# Side-chain requirements for a nanobody against a VRR-NUC domain

This site on a VRR-NUC domain-containing protein from Actinomycetes poses a problem of mixed chemistry. Histidines, glutamines and threonines share helices and a strand with leucine and tryptophan, so a binder must supply both hydrogen-bonding partners and nonpolar surface. All structures and binding changes described here are computational predictions, not observations.

Target sequence: MRERDLESQLVTAVKNAGGIAPKWTSPGLDGVPDRIILLPGGLIAFVELKAPGQTPRPLQHHRLHQLQTLGFTATWINHPNQIPTLLNQLLESGH

Starting nanobody sequence: QVQLVESGGGSVQAGGSLRLSCAASGNTDYIYTMGWFRQAPGKEREGVAALFTRNGRTYYADSVKGRFTVSLDNAKNTVYLQMNSLKPEDTALYYCAASDGNIVLTPDGRDLMHYWGQGTQVTVSA

Structure prediction before any mutation:
């Protein structure tokens, strides 16, 4: 499975949950997570996507850490089984 | 990238205590969540206890609340599970897990963990 396939599954799952997951394009800041998850109730999370067996590059880890330090939910996923669990936890927590 | 090594498992009689340890090594600076899961024969792996490494917020499964305590030694990158008043139903293979994400801690959060140990057996006899 390619990263693009995982990304498409995430976008579809977020849409089915009543949200949107725009791609984060940031010409002035390198290494930002691939997608912003936006869900009803003002819920937001930042998600870096990787192909199976791959992990974030060092700059991408640093960006996730920055977002977490600011108080935002930020994580990375590399397997489609993680998508339902991520969304359920976001919706359940009210985050 | 991150290795987790559990220790402290063993056999005890009901009512006894054990302390599990999990040492993390490798690129541990980005670990946000550490915790413990367990798997009894014929059952799914379930969350037992976890904590956020940066603020100490903790989570416990209802079945262990009041009996188990999770704690962290940041200087050693080691998470502990103190298990008191053990019962035969606590018998399981106990796994250490960690995540780089600051996700909500729940019993079903196993899919969101990025790193896993190999497990340590805990056996509680009646």
């Amino acid at each position: 499975m390619r990263e693009r396939d995982l990304e498409s599954q995430l976008v579809t799952a977020v849409k089915n949950a009543g949200g949107i997951a725009p791609k984060w394009t940031s010409p002035g800041l390198d290494g930002v997570p691939d997608r912003i998850i936006l869900l009803p109730g003002g819920l937001i999370a930042f998600v870096e996507l990787k192909a199976p067996g791959q992990t974030p590059r060092p700059l991408q880890h640093h960006r996730l850490h920055q977002l977490q330090t600011l108080g935002f939910t930020a994580t990375w996923i590399n397997h489609p089984n993680q998508i339902p669990t991520l969304l359920n936890q976001l919706l359940e927590s009210g985050h | 990238q991150v290795q987790l090594v559990e220790s402290g498992g063993g056999s005890v009689q009901a009512g006894g205590s054990l302390r599990l340890s999990c040492a993390a090594s490798g690129n541990t600076d980005y670990i946000y969540t550490m915790g413990w899961f367990r798997q009894a024969p014929g059952k799914e792996r379930e969350g037992v206890a976890a904590l956020f490494t940066r603020n100490g917020r903790t989570y416990y499964a209802d079945s262990v609340k009041g009996r188990f305590t999770v704690s962290l030694d940041n200087a050693k990158n080691t998470v502990y599970l103190q298990m008191n008043s053990l019962k035969p139903e606590d018998t399981a293979l106990y796994y250490c897990a960690a995540s780089d994400g600051n996700i909500v801690l729940t019993p079903d959060g196993r899919d969101l963990m990025h790193y896993w140990g190999q497990g340590t057996q805990v056996t509680v006899s009646a």

Residues are numbered sequentially along each chain, not by an antibody scheme. In the starting model, the nanobody's CDR1 and CDR2 meet the target helix bearing His61, His62, His65 and Gln68. CDR3 reaches the target's Ala74–Trp76 strand and a second helix bearing Gln82, Thr85, Leu86 and Gln89. Every replacement is in the nanobody, and each variant is built on and compared with the working design, the best so far.

## 1. L105W/D108N

In CDR3, Leu105 grazes target Gln89, and Asp108 grazes Thr85 and Gln89. The predicted effect of L105W/D108N on affinity is beneficial, and this variant becomes the working design.

Trp105 still only brushes Gln89, and Asn108 only Thr85, while the binder's Asp100 gains packing against target Trp76. These faint local contacts do not explain the gain, and neither replacement can be credited alone.

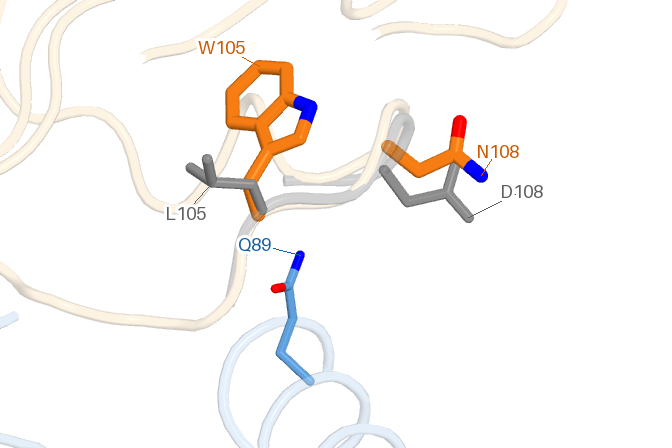
L105W and D108N near target Gln89, with old side chains in gray, new ones in orange and target residues in blue. Dashes in these pictures mark polar contacts in a single prediction; some don't hold up in repeat predictions, and the text doesn't count them.

## 2. N102D/T106R

CDR3 Asn102 packs against target Gln68 and Thr73 and hydrogen-bonds to the backbone of Phe72 and Ala74; Thr106 contacts and hydrogen-bonds to Gln89. With N102D/T106R, predicted binding suffers severely.

No reliable pose emerges. Aspartate lacks asparagine's side-chain hydrogen-bond donor, and arginine is much longer than threonine, so either could be responsible.

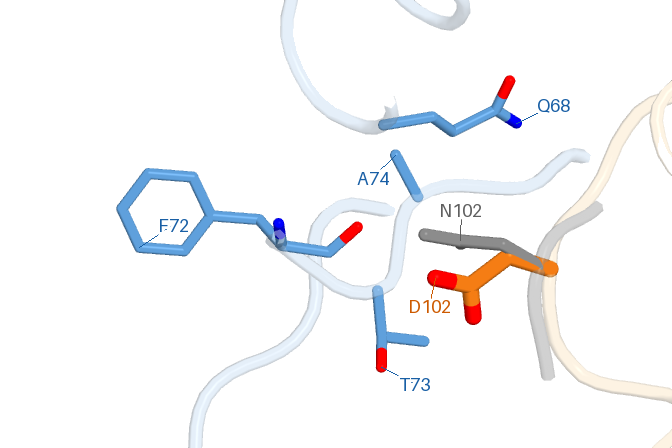
N102D with target Gln68, Phe72, Thr73 and Ala74.

## 3. R54G/I103A

CDR2 Arg54 lies against target His65 and hydrogen-bonds to it and Gln68. CDR3 Ile103 rests on Thr75, Leu86 and Gln89. Modelled with the target, R54G/I103A appears a far weaker binder.

Its placement is uncertain. Shortening both side chains probably strips support from two parts of the site, in unknown proportions.

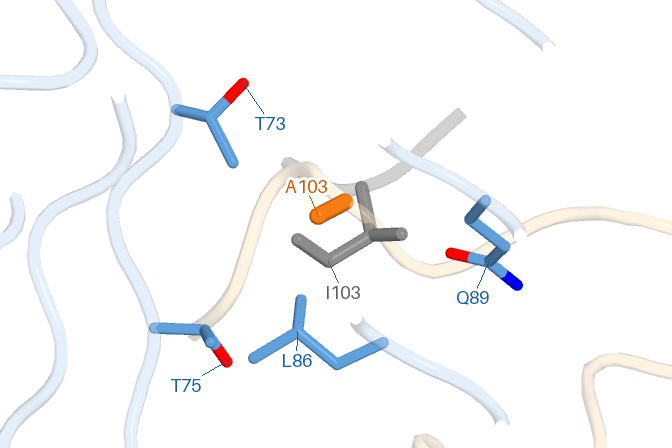
I103A with target Thr73, Thr75, Leu86 and Gln89.

## 4. D100F

CDR3 Asp100 sits against target His61 and Trp76, hydrogen-bonding to Trp76 and, through its own backbone, to Gln68. For D100F, the prediction is a major impairment.

The complex cannot be modelled with confidence. Although the neighbours are aromatic, phenylalanine adds bulk and cannot supply the side-chain hydrogen bond, suggesting that a compact polar group suits them better.

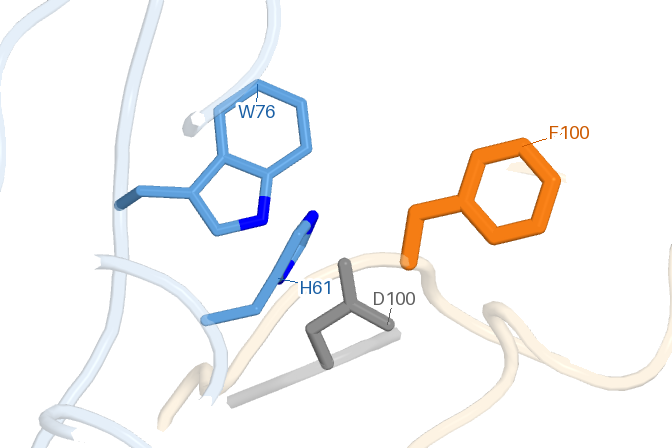
D100F with target His61 and Trp76.

## 5. T106E

Thr106 offers target Gln89 both close contact and a hydrogen bond. With T106E, predicted binding moves downward.

Glu106 lies near target Glu92, and the Gln89 contacts are gone. Repulsion between the carboxylates probably compounds that loss.

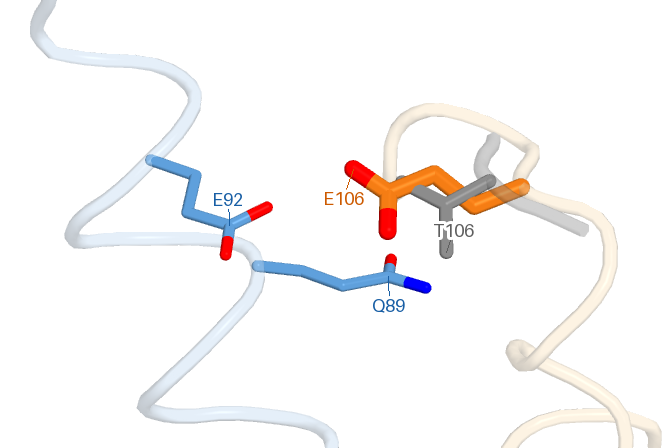
T106E with target Gln89 and Glu92.

## 6. L112S

CDR3 Leu112 covers Thr85, Leu86 and Gln89 on the target's second helix. The computed effect of L112S on affinity is strongly detrimental.

No dependable pose is found. Small, polar serine presumably cannot replace the nonpolar surface that leucine lays against this helix.

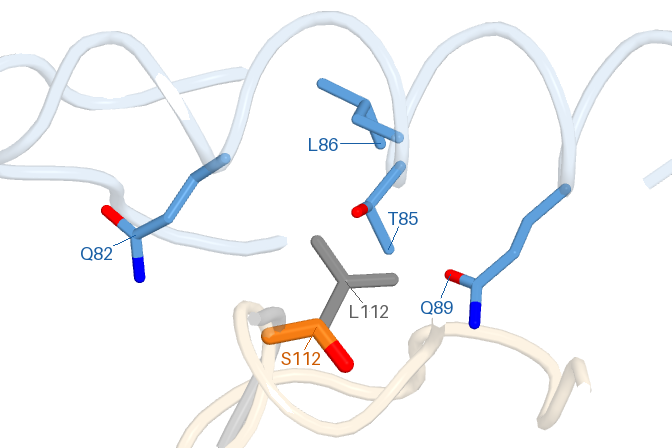
L112S with target Gln82, Thr85, Leu86 and Gln89.

## 7. Y32T/T106L

CDR1 Tyr32 leans on target Gln68, while Thr106 hydrogen-bonds to Gln89. Under Y32T/T106L, binding is expected to suffer.

Thr32 scarcely reaches Gln68. Leu106 touches Gln89 and Glu92 but makes no hydrogen bond. The binder also loses Arg54's packing on His65 and Asp100's on Trp76. Loss of the threonine hydroxyl would fit T106E as well, but the missing tyrosine ring may matter as much.

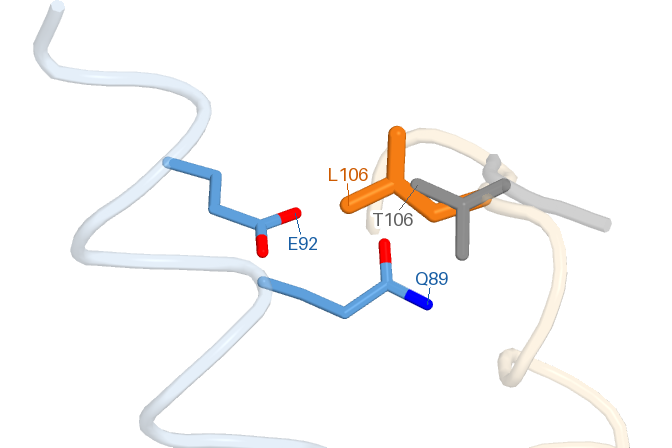
T106L with target Gln89 and Glu92.

## 8. D100P

Asp100 engages target His61 and Trp76 and makes a backbone hydrogen bond to Gln68. The modelled D100P variant seems a much weaker binder.

It has no trustworthy pose. Proline removes both the carboxylate and the backbone NH and restricts the loop, any of which could disrupt these contacts.

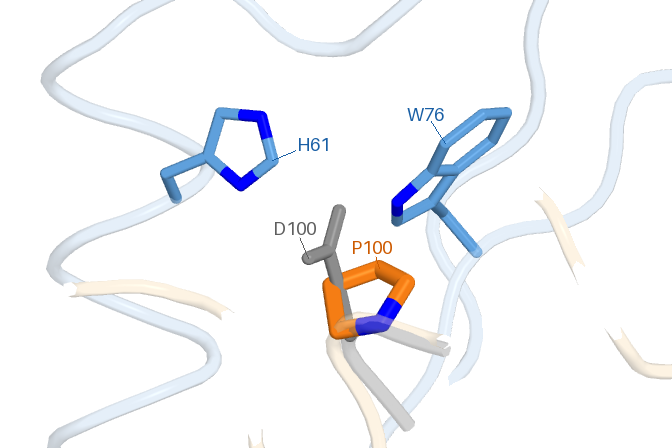
D100P laid onto the working design's pose, with target His61 and Trp76.

## 9. D100Q/G101M

Beside Asp100 and its contacts with target His61, Gln68 and Trp76, CDR3 Gly101 only skims Gln68, Ala74 and Thr75. The model points to a severe impairment for D100Q/G101M.

Gln100 keeps the hydrogen bonds but leaves His61, and Met101 packs against Thr75 and Leu86. The binder's Tyr32 gains a hydrogen bond to His65, and Ile103 and Leu112 reach Leu90 and Gln82 respectively. Arg54, however, loses its contacts with His65 and Gln68. The added bulk may shift the binder, so that new contacts come at the expense of existing ones.

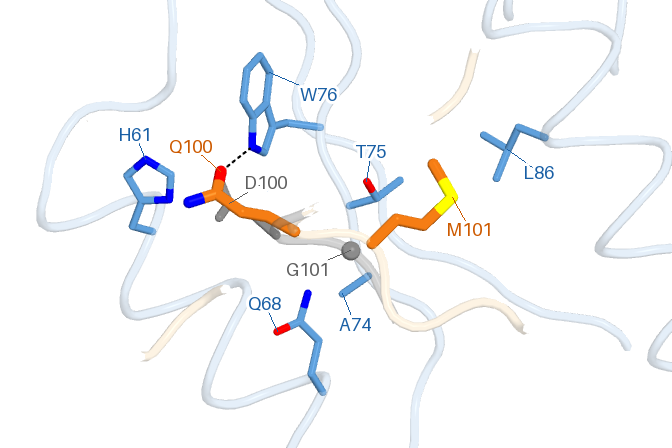
D100Q and G101M with target His61, Gln68, Ala74, Thr75, Trp76 and Leu86.

## 10. G101K/I103F

Gly101 lies lightly against the target strand, and Ile103 contacts Thr75, Leu86 and Gln89. With G101K/I103F, the direction of predicted binding is sharply downward.

The model settles on no convincing arrangement. Two larger side chains may crowd the loop against the strand, although their effects cannot be separated.

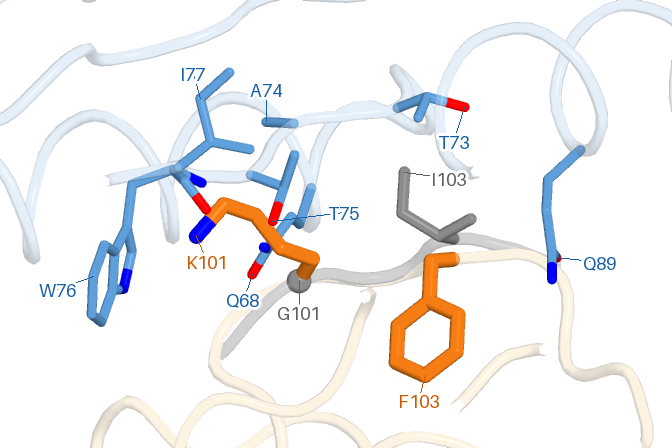
G101K and I103F laid onto the working design's pose, with target Gln68, Thr73 through Ile77, and Gln89.

## 11. D100Q/V104Y

Asp100 contacts target His61, Gln68 and Trp76, while CDR3 Val104 touches Ser93. The expected effect of D100Q/V104Y on affinity is detrimental.

Gln100 reproduces aspartate's contacts, and Tyr104 still meets Ser93. Elsewhere in the binder, Leu112 gains Gln82, but Arg54 loses its His65 packing and Gln68 hydrogen bond, and Asp111 its packing on Thr85. Arg54 loses contacts in both D100Q variants, hinting that the longer side chain displaces the binder, though neither isolates it.

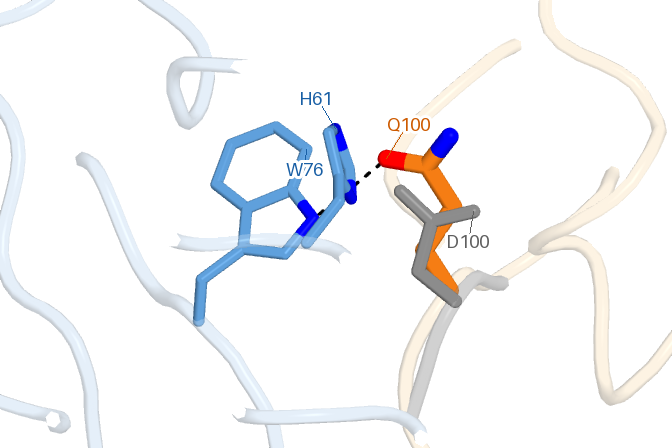
D100Q with target His61 and Trp76.

## 12. G101S

Gly101 has no side chain and makes only glancing contact with target Gln68, Ala74 and Thr75. With G101S, computed binding suffers greatly.

Ser101 packs against Thr75 and hydrogen-bonds to it, while the binder's Asp100 loses its packing on Trp76. This exchange hardly explains so large a decline. Together with the methionine and lysine variants, it suggests that the loop needs glycine's small size or backbone freedom.

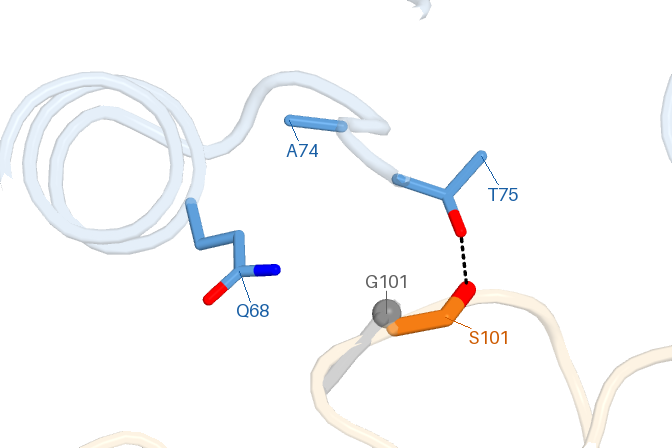
G101S with target Gln68, Ala74 and Thr75.

## 13. R54G/L112F

Arg54 engages target His65 and Gln68, and Leu112 lies across Thr85, Leu86 and Gln89. In the model, R54G/L112F looks a far weaker binder.

No pose is well supported. Phenylalanine preserves nonpolar character but may fit the helix poorly; removal of Arg54 could equally account for the result.

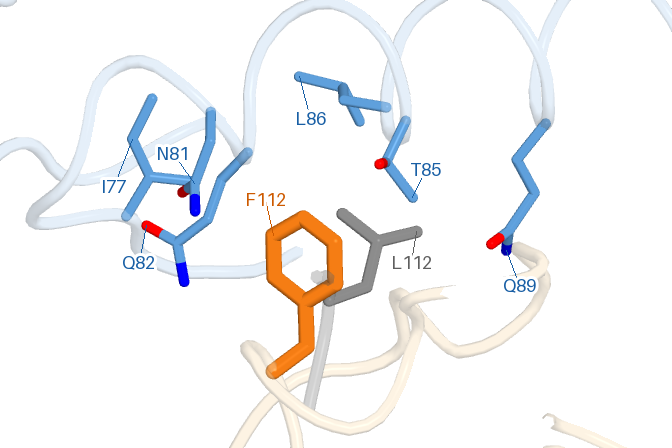
L112F with target Ile77, Asn81, Gln82, Thr85, Leu86 and Gln89.

## 14. Y30F/N102Q

CDR1 Tyr30 packs against target His61, His62 and His65, while Asn102 bonds to the backbone of Phe72 and Ala74. For Y30F/N102Q, a large impairment is predicted.

Conservative as both replacements are, the binder's position becomes uncertain. Glutamine's extra methylene may misplace the amide against the target backbone, or the tyrosine hydroxyl may matter beside the histidines.

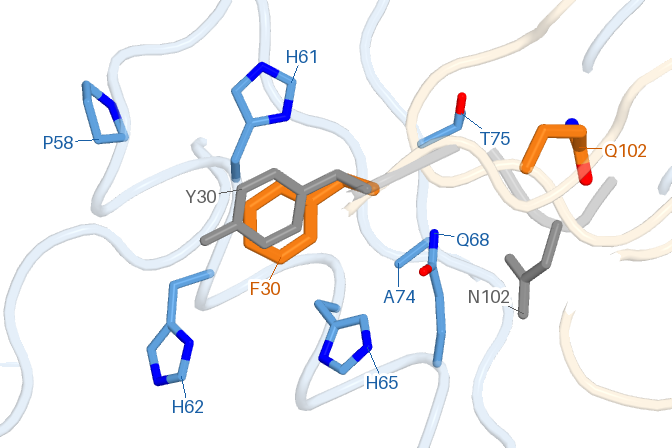
Y30F and N102Q laid onto the working design's pose, with target Pro58, His61, His62, His65, Gln68, Ala74 and Thr75.

## 15. R54G/I103L

Arg54 reaches target His65 and Gln68, and Ile103 sits among Thr75, Leu86 and Gln89. With R54G/I103L, modelled binding turns steeply downward.

Gly54 makes no stable contact. Leu103 keeps Leu86 but exchanges Thr75 and Gln89 for Thr73 and Leu90. The binder's Asp100, Thr106 and Asp111 lose packing on Trp76, Gln89 and Thr85 respectively. Altered branching may unseat CDR3, but R54G, which accompanies a large predicted loss each time, is also suspect.

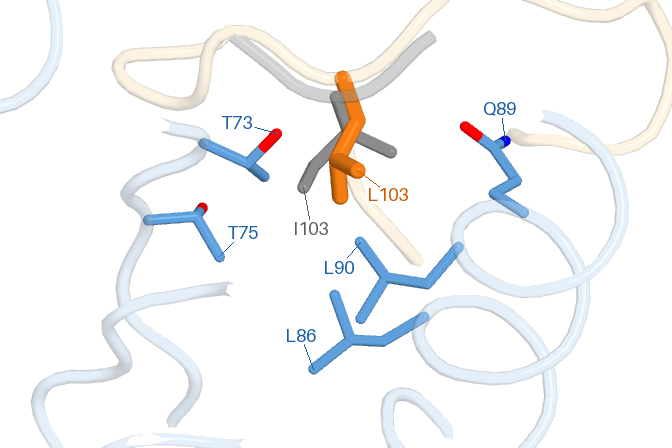
I103L with target Thr73, Thr75, Leu86, Gln89 and Leu90.

## 16. Y30M/Y115L

Tyr30 rests against the target's His61, His62 and His65, whereas CDR3 Tyr115 just grazes His61 and Trp76. The predicted effect of Y30M/Y115L on affinity is severely detrimental.

No credible pose results. Methionine may match the histidines less well than tyrosine's flat, hydroxylated ring, and Tyr115 may support the loop despite its faint contact.

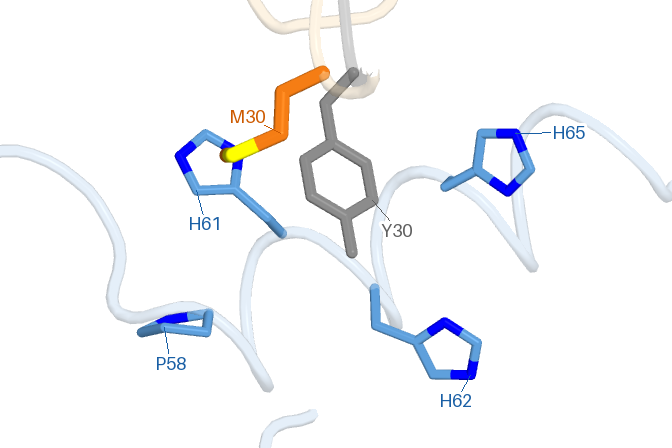
Y30M laid onto the working design's pose, with target Pro58, His61, His62 and His65.

## 17. I103V/Y115D

Ile103 packs against target Thr75, Leu86 and Gln89, and Tyr115 borders His61 and Trp76. With I103V/Y115D, predicted binding suffers heavily.

The binder cannot be placed reliably. Valine offers less nonpolar surface, and aspartate puts a charge where a ring stood; either may be the cause.

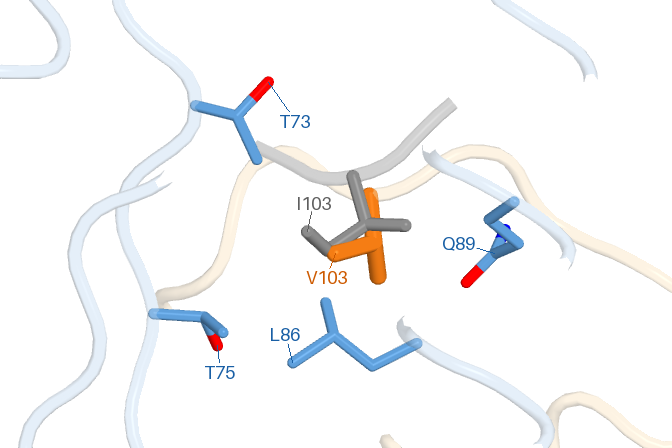
I103V with target Thr73, Thr75, Leu86 and Gln89.

## 18. V104D

Val104 touches target Ser93, near the end of the second helix. Modelled in complex with the target, V104D appears a stronger binder, and it becomes the working design.

Asp104 gives up the Ser93 packing and hydrogen-bonds to Gln89 through its backbone. Since the bond does not involve the carboxylate, aspartate may help by letting the loop settle differently, something tyrosine did not achieve alongside D100Q.

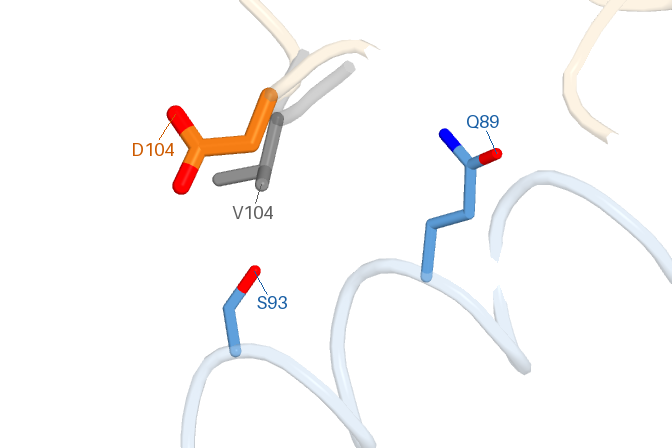
V104D with target Gln89 and Ser93.

## The resulting design and what the site favors

The best design carries V104D/L105W/D108N. It is predicted to bind better than the starting nanobody, with moderate confidence in the modelled interface.

Final nanobody sequence: QVQLVESGGGSVQAGGSLRLSCAASGNTDYIYTMGWFRQAPGKEREGVAALFTRNGRTYYADSVKGRFTVSLDNAKNTVYLQMNSLKPEDTALYYCAASDGNIDWTPNGRDLMHYWGQGTQVTVSA

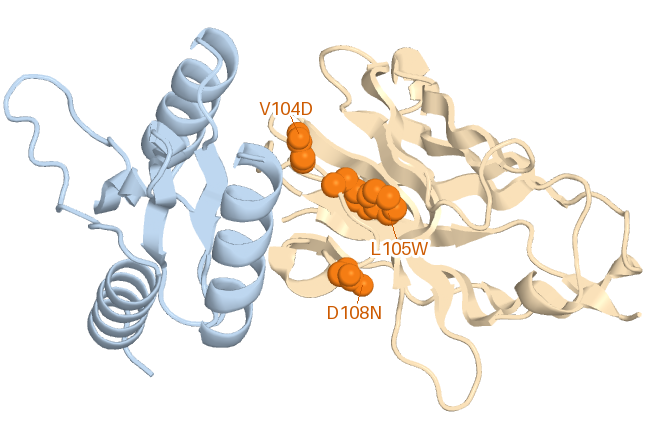
The final complex, with the target in pale blue, the nanobody in pale orange and side chains that differ from the start as orange spheres.

At the target's histidine-bearing helix, the predictions favor keeping the binder's Tyr30 and Tyr32 rings and the long Arg54 side chain. Arg54 packs on His65 in the final model without its earlier hydrogen bonds, so those bonds may be dispensable. These three positions, like 102, 103 and 115, were only changed in pairs, which makes their individual requirements tentative.

Along the target strand, the predictions favor compact, polar Asp100 beside Trp76, glycine at 101, and Asn102's short amide against the backbone. The binder's His114 also bonds to Trp76, and its Asp111 to Gln82 and Thr85, though neither was varied. Around target Leu86, the preference is for medium-sized aliphatic side chains, Ile103 and Leu112. Near target Gln89, it is for small, hydroxyl-bearing Thr106 and for Asp104, with Trp105 and Asn108 retained as a pair.

The predictions argue against phenylalanine or proline at 100, a side chain at 101, a negative charge at 106 near target Glu92, and a small polar residue at 112. They also caution against resizing Ile103 or removing the Tyr115 ring. Overall, they favor preserving the fit of central CDR3 and adjusting its lightly engaged margin.